Mutating a minibinder against a Selaginella PRORP repeat region

The target is the pentacotripeptide-repeat region of a PRORP domain-containing protein from Selaginella moellendorffii.

Target sequence: MEEPSTVSWNTLICIFVQAGECESAARLFHQMDLEGTQADKVSFLAVLDALGRITALQKGKLVHGELHHSRFQSDVMTNNAVVNFYGRCGCLRGAKVAFEATTRQDVVSWNGIISVYANNGHFEETFDLFWRMKDFLFKLPKNTLTLVMQSWVVGRMGSRQH

Starting binder sequence: MSERLREIVERALRRGTNPALVLARLYSLANQLMGQGLNPGQKEILIRFLRRQRDSFPADTEELREIRAAIQRMIEEVAA

The predicted pose of the binder on its target:
Amino acid sequence: MEEPSTVSWNTLICIFVQAGECESAARLFHQMDLEGTQADKVSFLAVLDALGRITALQKGKLVHGELHHSRFQSDVMTNNAVVNFYGRCGCLRGAKVAFEATTRQDVVSWNGIISVYANNGHFEETFDLFWRMKDFLFKLPKNTLTLVMQSWVVGRMGSRQH
Amino acid sequence: MSERLREIVERALRRGTNPALVLARLYSLANQLMGQGLNPGQKEILIRFLRRQRDSFPADTEELREIRAAIQRMIEEVAA
Repeated sequence: MEEPSTVSWNTLICIFVQAGECESAARLFHQMDLEGTQADKVSFLAVLDALGRITALQKGKLVHGELHHSRFQSDVMTNNAVVNFYGRCGCLRGAKVAFEATTRQDVVSWNGIISVYANNGHFEETFDLFWRMKDFLFKLPKNTLTLVMQSWVVGRMGSRQH
Repeated sequence: MSERLREIVERALRRGTNPALVLARLYSLANQLMGQGLNPGQKEILIRFLRRQRDSFPADTEELREIRAAIQRMIEEVAA
């Protein structure tokens, strides 16, 4: 492998995130850009996870700006990761912008934004978001996301004892 | 909240219906808010929201009656 590829960079970044070396993972993401290797969806997800774990708000705002100017601007997965990042940092405005940038909010989008507002004590807005999510859920085909949603919700209810 | 309530919600969630999903998310939200330590005014706001959610479900089927009862138990546990 003469030139590092996006996949090679992403592998290193993910290894460092999994090891809890979040500052190093963020530096690798920056180094990838400096060496001219194009970040992709996996790159953004990994670095946003790292930056959220260390609550690096200013660095994460820069990454969010990169997403805004990329082909991933409306991508539901990367915007959900941005929402989670801002939630870890306590930045409701950033979370709201990322949530609204998604053109096709999914269950993860709704759970993420509701949790951000709930954790920051914004009850009225949390409850308004819950009513909107309920309308969304009643429009879903019954069998499309059921297993994923069940697993996701059950995990949040603390059923890890199995 | 109580282990019994969690079991009721988990059992309902296995049905995979939209009302069951709403119940499970409602339970998760109530736990999240209660985990923050609520003052009495915040508890009353949460209880009022839970009552509106309970009342939004018709009582036409056994599933819907069970969901309404589960929400009623949530209200009682928040108030306790």

Every structure and binding outcome here comes from prediction, and nothing has been measured.

Do the mutations N to I at position 18 and S to Q at position 56 make the starting binder better or worse?

Result: Far worse, by prediction. In the binder's second helix, N18 hydrogen-bonds to the backbone of target L137, and in its third, S56 bonds to target K134. Isoleucine's side chain cannot form such bonds, and glutamine is longer than serine. The candidate has no reliable placement, and either mutation could be responsible. The starting design remains the running best.

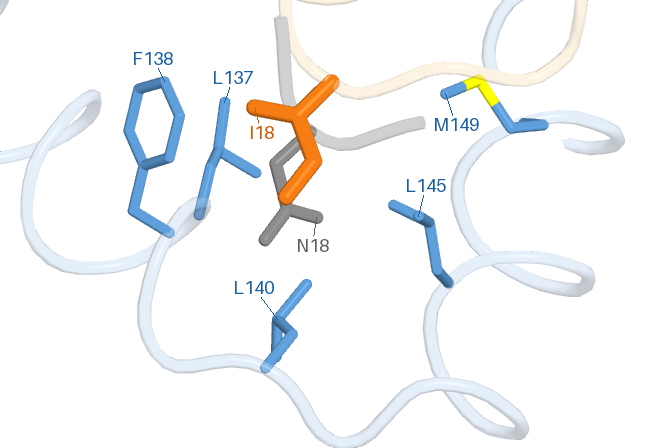
N to I at position 18 near target L137 and F138, with the old side chain gray, the new one orange and target residues blue. Here and below, any dashes link polar atoms that lie close in one sampled model; the text counts only contacts that most of the models share.

Would you expect V to L at position 22 with A to F at position 24 to loosen the binder's hold?

Result: Yes, the predicted hold loosens greatly. In the second helix, V22 rests against target F130, K134 and F138, and A24 against V153. Leucine loses F130, phenylalanine finds no stable partner, and binder N18 and R25 each lose a hydrogen bond. The extra bulk may shift the helix, and the pair is dropped.

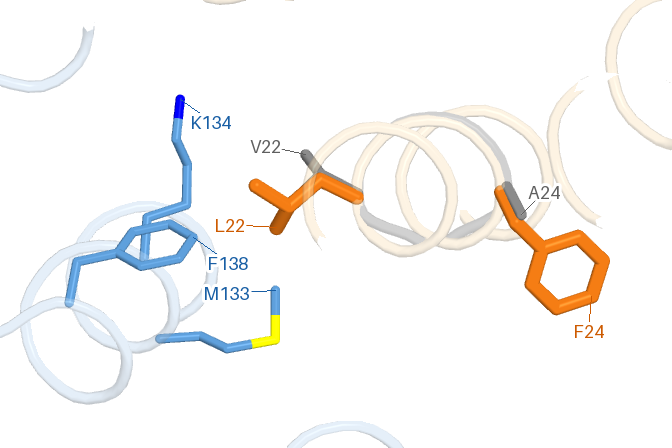
V to L at position 22 and A to F at position 24 with target M133, K134 and F138, the old binder overlaid on the new pose.

Might a candidate with G to N at position 16 and L to N at position 33 bind more poorly?

Result: Yes, much poorer binding is expected, with no dependable pose. Binder G16, in a loop, only grazes the target, whereas L33, in the second helix, nestles against target A118, F123 and F127. Polar asparagine probably suits that oily patch badly, though losing the flexible glycine could also matter. Neither mutation is kept.

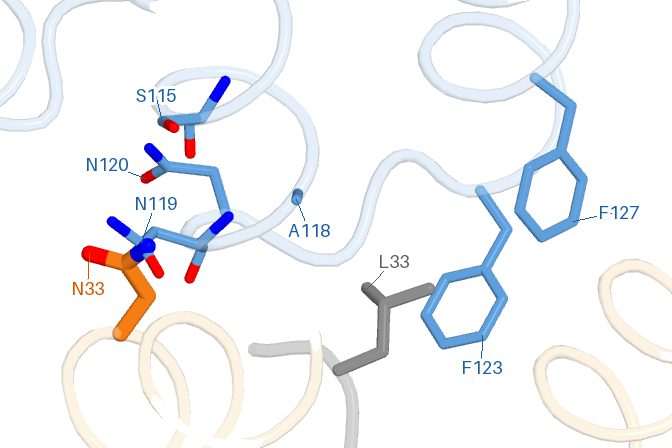
L to N at position 33 near target A118, F123 and F127, overlaid on the earlier pose.

Does V to W at position 22 with Q to S at position 36 improve binding?

Result: No, predicted binding is far worse, and the candidate cannot be placed with confidence. Tryptophan may crowd valine's site between target F130 and F138. Serine may be too short to replace the bond from binder Q36, late in the second helix, to the backbone of target A118. Both are discarded.

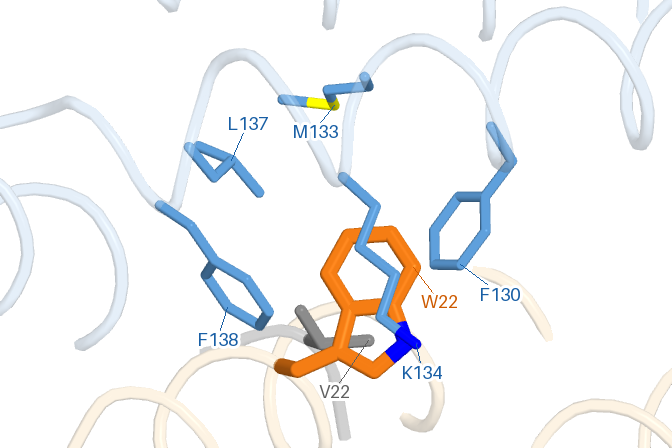
V to W at position 22 among target F130, K134 and F138.

Do V to I at position 22 and L to Y at position 29 give a better or a worse binder?

Result: A much worse one, as modelled, with an uncertain pose. Isoleucine adds only one carbon to valine. Tyrosine brings a ring and a hydroxyl to where binder L29, midway along the second helix, meets target T126, F127 and F130. Crowding is plausible, but the two effects cannot be separated. The running best stands.

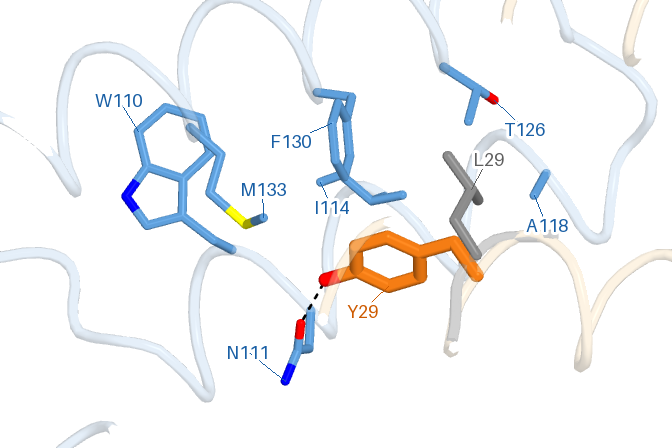
L to Y at position 29 near target I114, T126 and F130.

Would you expect L to M at position 33 to weaken the hold?

Result: No, it is predicted to tighten it. Methionine keeps leucine's contacts with target F123 and F127 but gives up A118, and binder R25 stops leaning on target N111. The contacts alone do not explain the gain, although a flexible, nonpolar chain may settle more easily against the two rings. This candidate becomes the running best.

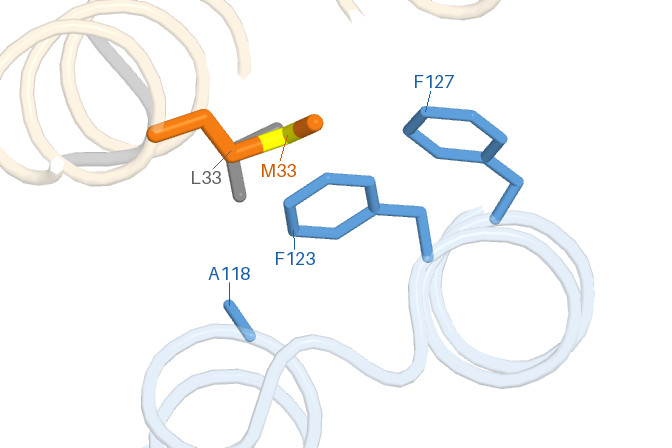
L to M at position 33 with target A118, F123 and F127.

Might S in place of L at position 26 be expected to bind more poorly?

Result: Yes, far more poorly in the prediction, which yields no trustworthy pose. Binder L26, in the second helix, lies against target F130. Small, polar serine presumably leaves that ring poorly covered and may also destabilize the helix. Leucine stays.

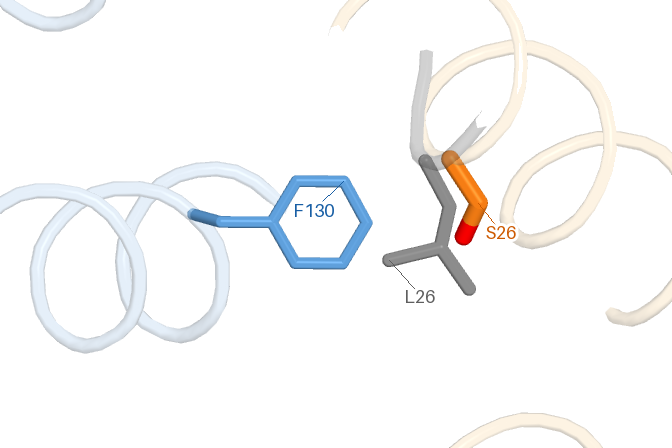
L to S at position 26 beside target F130.

Does L to Y at position 46 improve binding?

Result: No, it makes computed binding much worse. Both side chains touch target F127 from the third helix, but with tyrosine present, binder L29 loses that same ring. The larger residue may disturb the fit without reaching any new partner, and it is not kept.

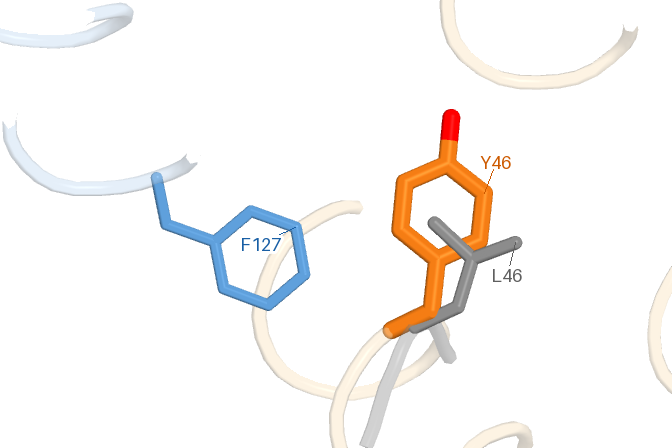
L to Y at position 46 beside target F127.

Is the binder better or worse with R to V at position 52?

Result: Far worse, by prediction. Arginine, in the third helix, only brushes target W131, while valine sits against it. Binder R25 and Q32 gain contacts, but N18 loses target L145 and S56 loses W131. These trades do not clearly explain the decline, though valine's weak preference for helices may contribute. Arginine stays.

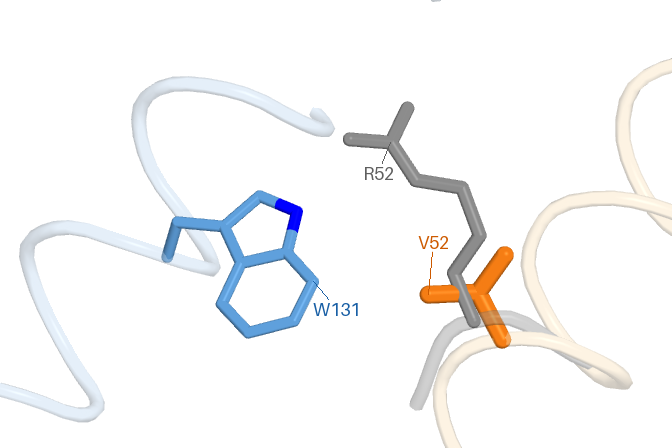
R to V at position 52 beside target W131.

Would you expect G to D at position 16 with V to S at position 22 to loosen the hold?

Result: Yes, the modelled hold is far looser, and no reliable pose emerges. Aspartate puts a charge in the binder loop that skims target K142, L145, T146 and M149. Serine removes nonpolar surface facing target F130 and F138. Either could be costly, and both are dropped.

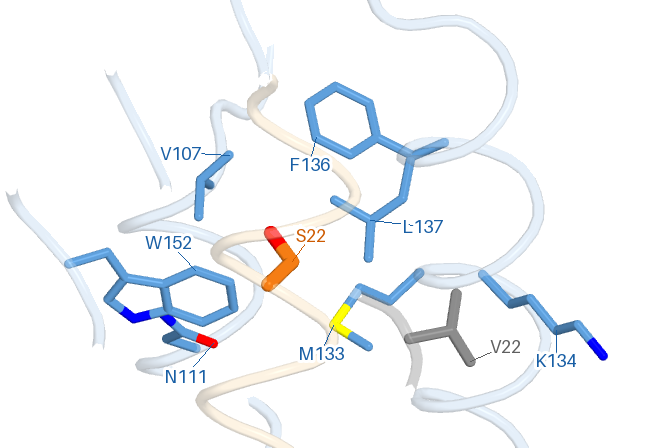
V to S at position 22 near target M133, K134 and L137, overlaid on the earlier pose.

Might the candidate with Q to E at position 53 bind more poorly?

Result: Yes, much poorer binding is expected. Glutamine, in the third helix, lies against target F130 and W131. Glutamate keeps F130, hydrogen-bonds to W131 and forms a salt bridge with K134, while binder N18, L21 and L29 each lose a contact. Shielding a charge from water beside aromatic rings may cost more than the new bonds repay. Glutamine stays.

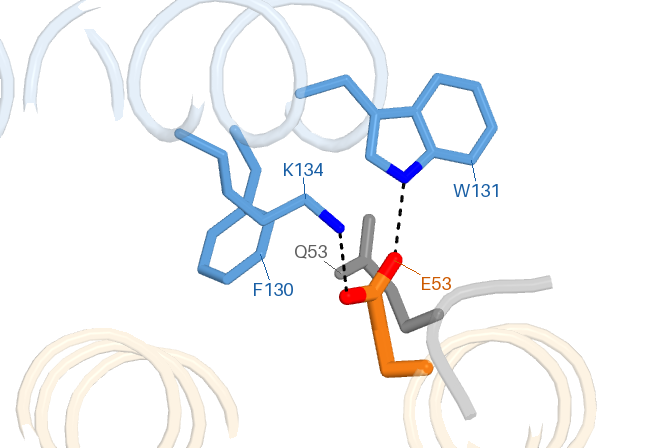
Q to E at position 53 with target F130, W131 and K134.

Does N to H at position 18 with I to M at position 45 improve binding?

Result: Yes, predicted binding improves. Histidine keeps asparagine's bond to the backbone of target L137 and adds one to the backbone of L140. In the third helix, methionine reaches beyond isoleucine's partner, target F127, to F123 and E124. Either extension could help, and both enter the running best.

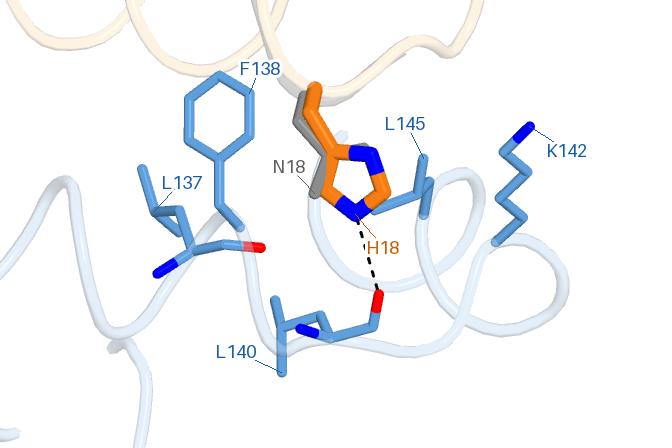
N to H at position 18 with target L137, F138, L140 and L145.

Does R to F at position 25 make a better or a worse binder?

Result: A far worse one, as computed. Arginine, in the second helix, hydrogen-bonds to target N111 and touches F130, M133 and W152. Phenylalanine loses N111 and M133 and picks up T126, F127 and M157. Binder L29 loses target F127 and F130, and P19 loses F138, suggesting that the helix sits differently. The running best is unchanged.

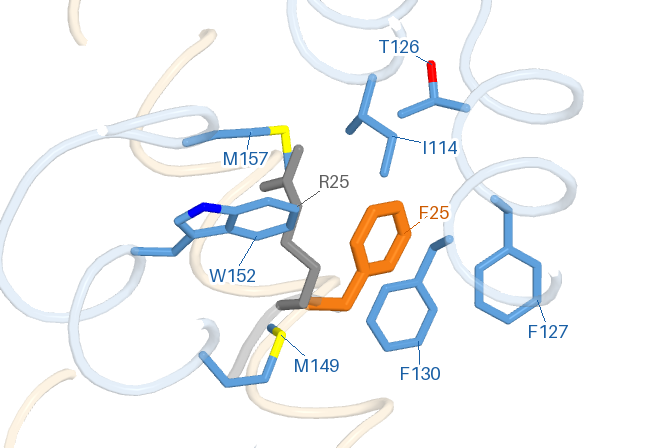
R to F at position 25 near target T126, F127, F130 and W152.

Would you expect R to E at position 6 together with R to F at position 25 to loosen the hold?

Result: No, the predicted hold tightens. Binder R6, in the first helix, has no lasting target contact, but glutamate forms a salt bridge with target R156. F25 now lies among target V107, N111, F130, M133, V148 and W152. Binder V9 and Y27 also gain W152, although H18 loses its bond to L137. Only position 6 differs from the previous candidate, so glutamate makes the difference when F25 is present, perhaps by anchoring a pose that suits the ring. Glutamate is not tried alone, and the pair joins the running best.

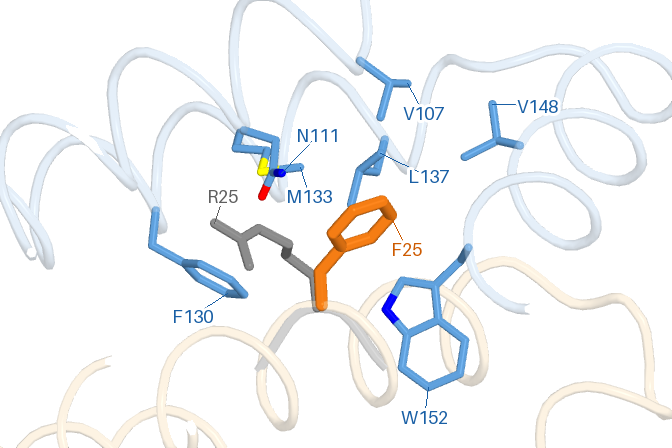
R to F at position 25 among target V107, N111, F130, M133, V148 and W152.

Might Q to G at position 36 lead to poorer binding?

Result: Yes, far poorer binding is expected, with no credible placement. Glycine has no side chain to replace glutamine's bond to the backbone of target A118, and it may fray the end of the second helix. Glutamine stays.

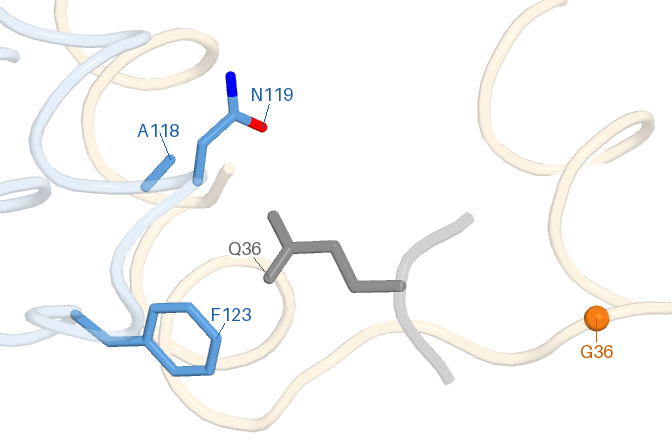
Q to G at position 36 near target A118, N119 and F123, overlaid on the earlier pose.

Does F to K at position 57 improve binding?

Result: No, predicted binding is much worse, and the pose is unresolved. Binder F57, in a loop, hardly meets target K134, so its contacts explain little. Lysine might repel K134, or the ring might support the binder's own fold. The mutation is discarded.

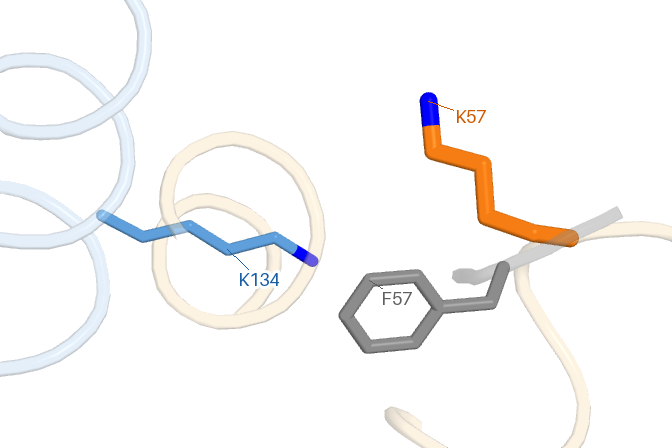
F to K at position 57 near target K134, overlaid on the earlier pose.

The best design overall carries R to E at position 6, N to H at 18, R to F at 25, L to M at 33 and I to M at 45. It is predicted to bind far better than the start, with a confidently modelled interface.

Final binder sequence: MSERLEEIVERALRRGTHPALVLAFLYSLANQMMGQGLNPGQKEMLIRFLRRQRDSFPADTEELREIRAAIQRMIEEVAA

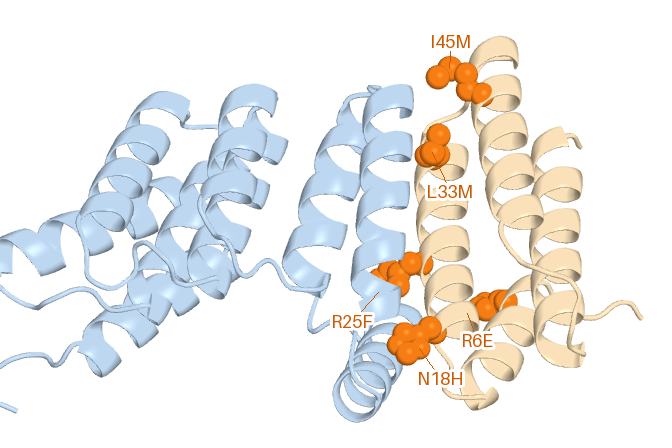
The final complex, with the target pale blue, the binder pale orange and the mutated side chains as orange spheres.

For this target, the predictions favor nonpolar side chains over the aromatic surface of F123, F127, F130, W131 and F138. The binder supplies V22, L26, L29, L46 and F49, with flexible methionines at 33 and 45. Around target W152, they favor a ring at binder position 25, provided glutamate at 6 is there to pair with target R156.

They also favor polar groups that reach nearby partners: binder H18 to the backbone of target L140, Q32 to S115 and N119, Q36 to the backbone of A118, and S56 to K134.

The single mutations argue against serine at binder position 26, glycine at 36, tyrosine at 46, valine at 52, glutamate at 53 and lysine at 57. Keeping G16 and V22 looks prudent, though they are only ever mutated in pairs. A new contact is worth judging by what happens across the whole interface, since even an added salt bridge can accompany much weaker predicted binding.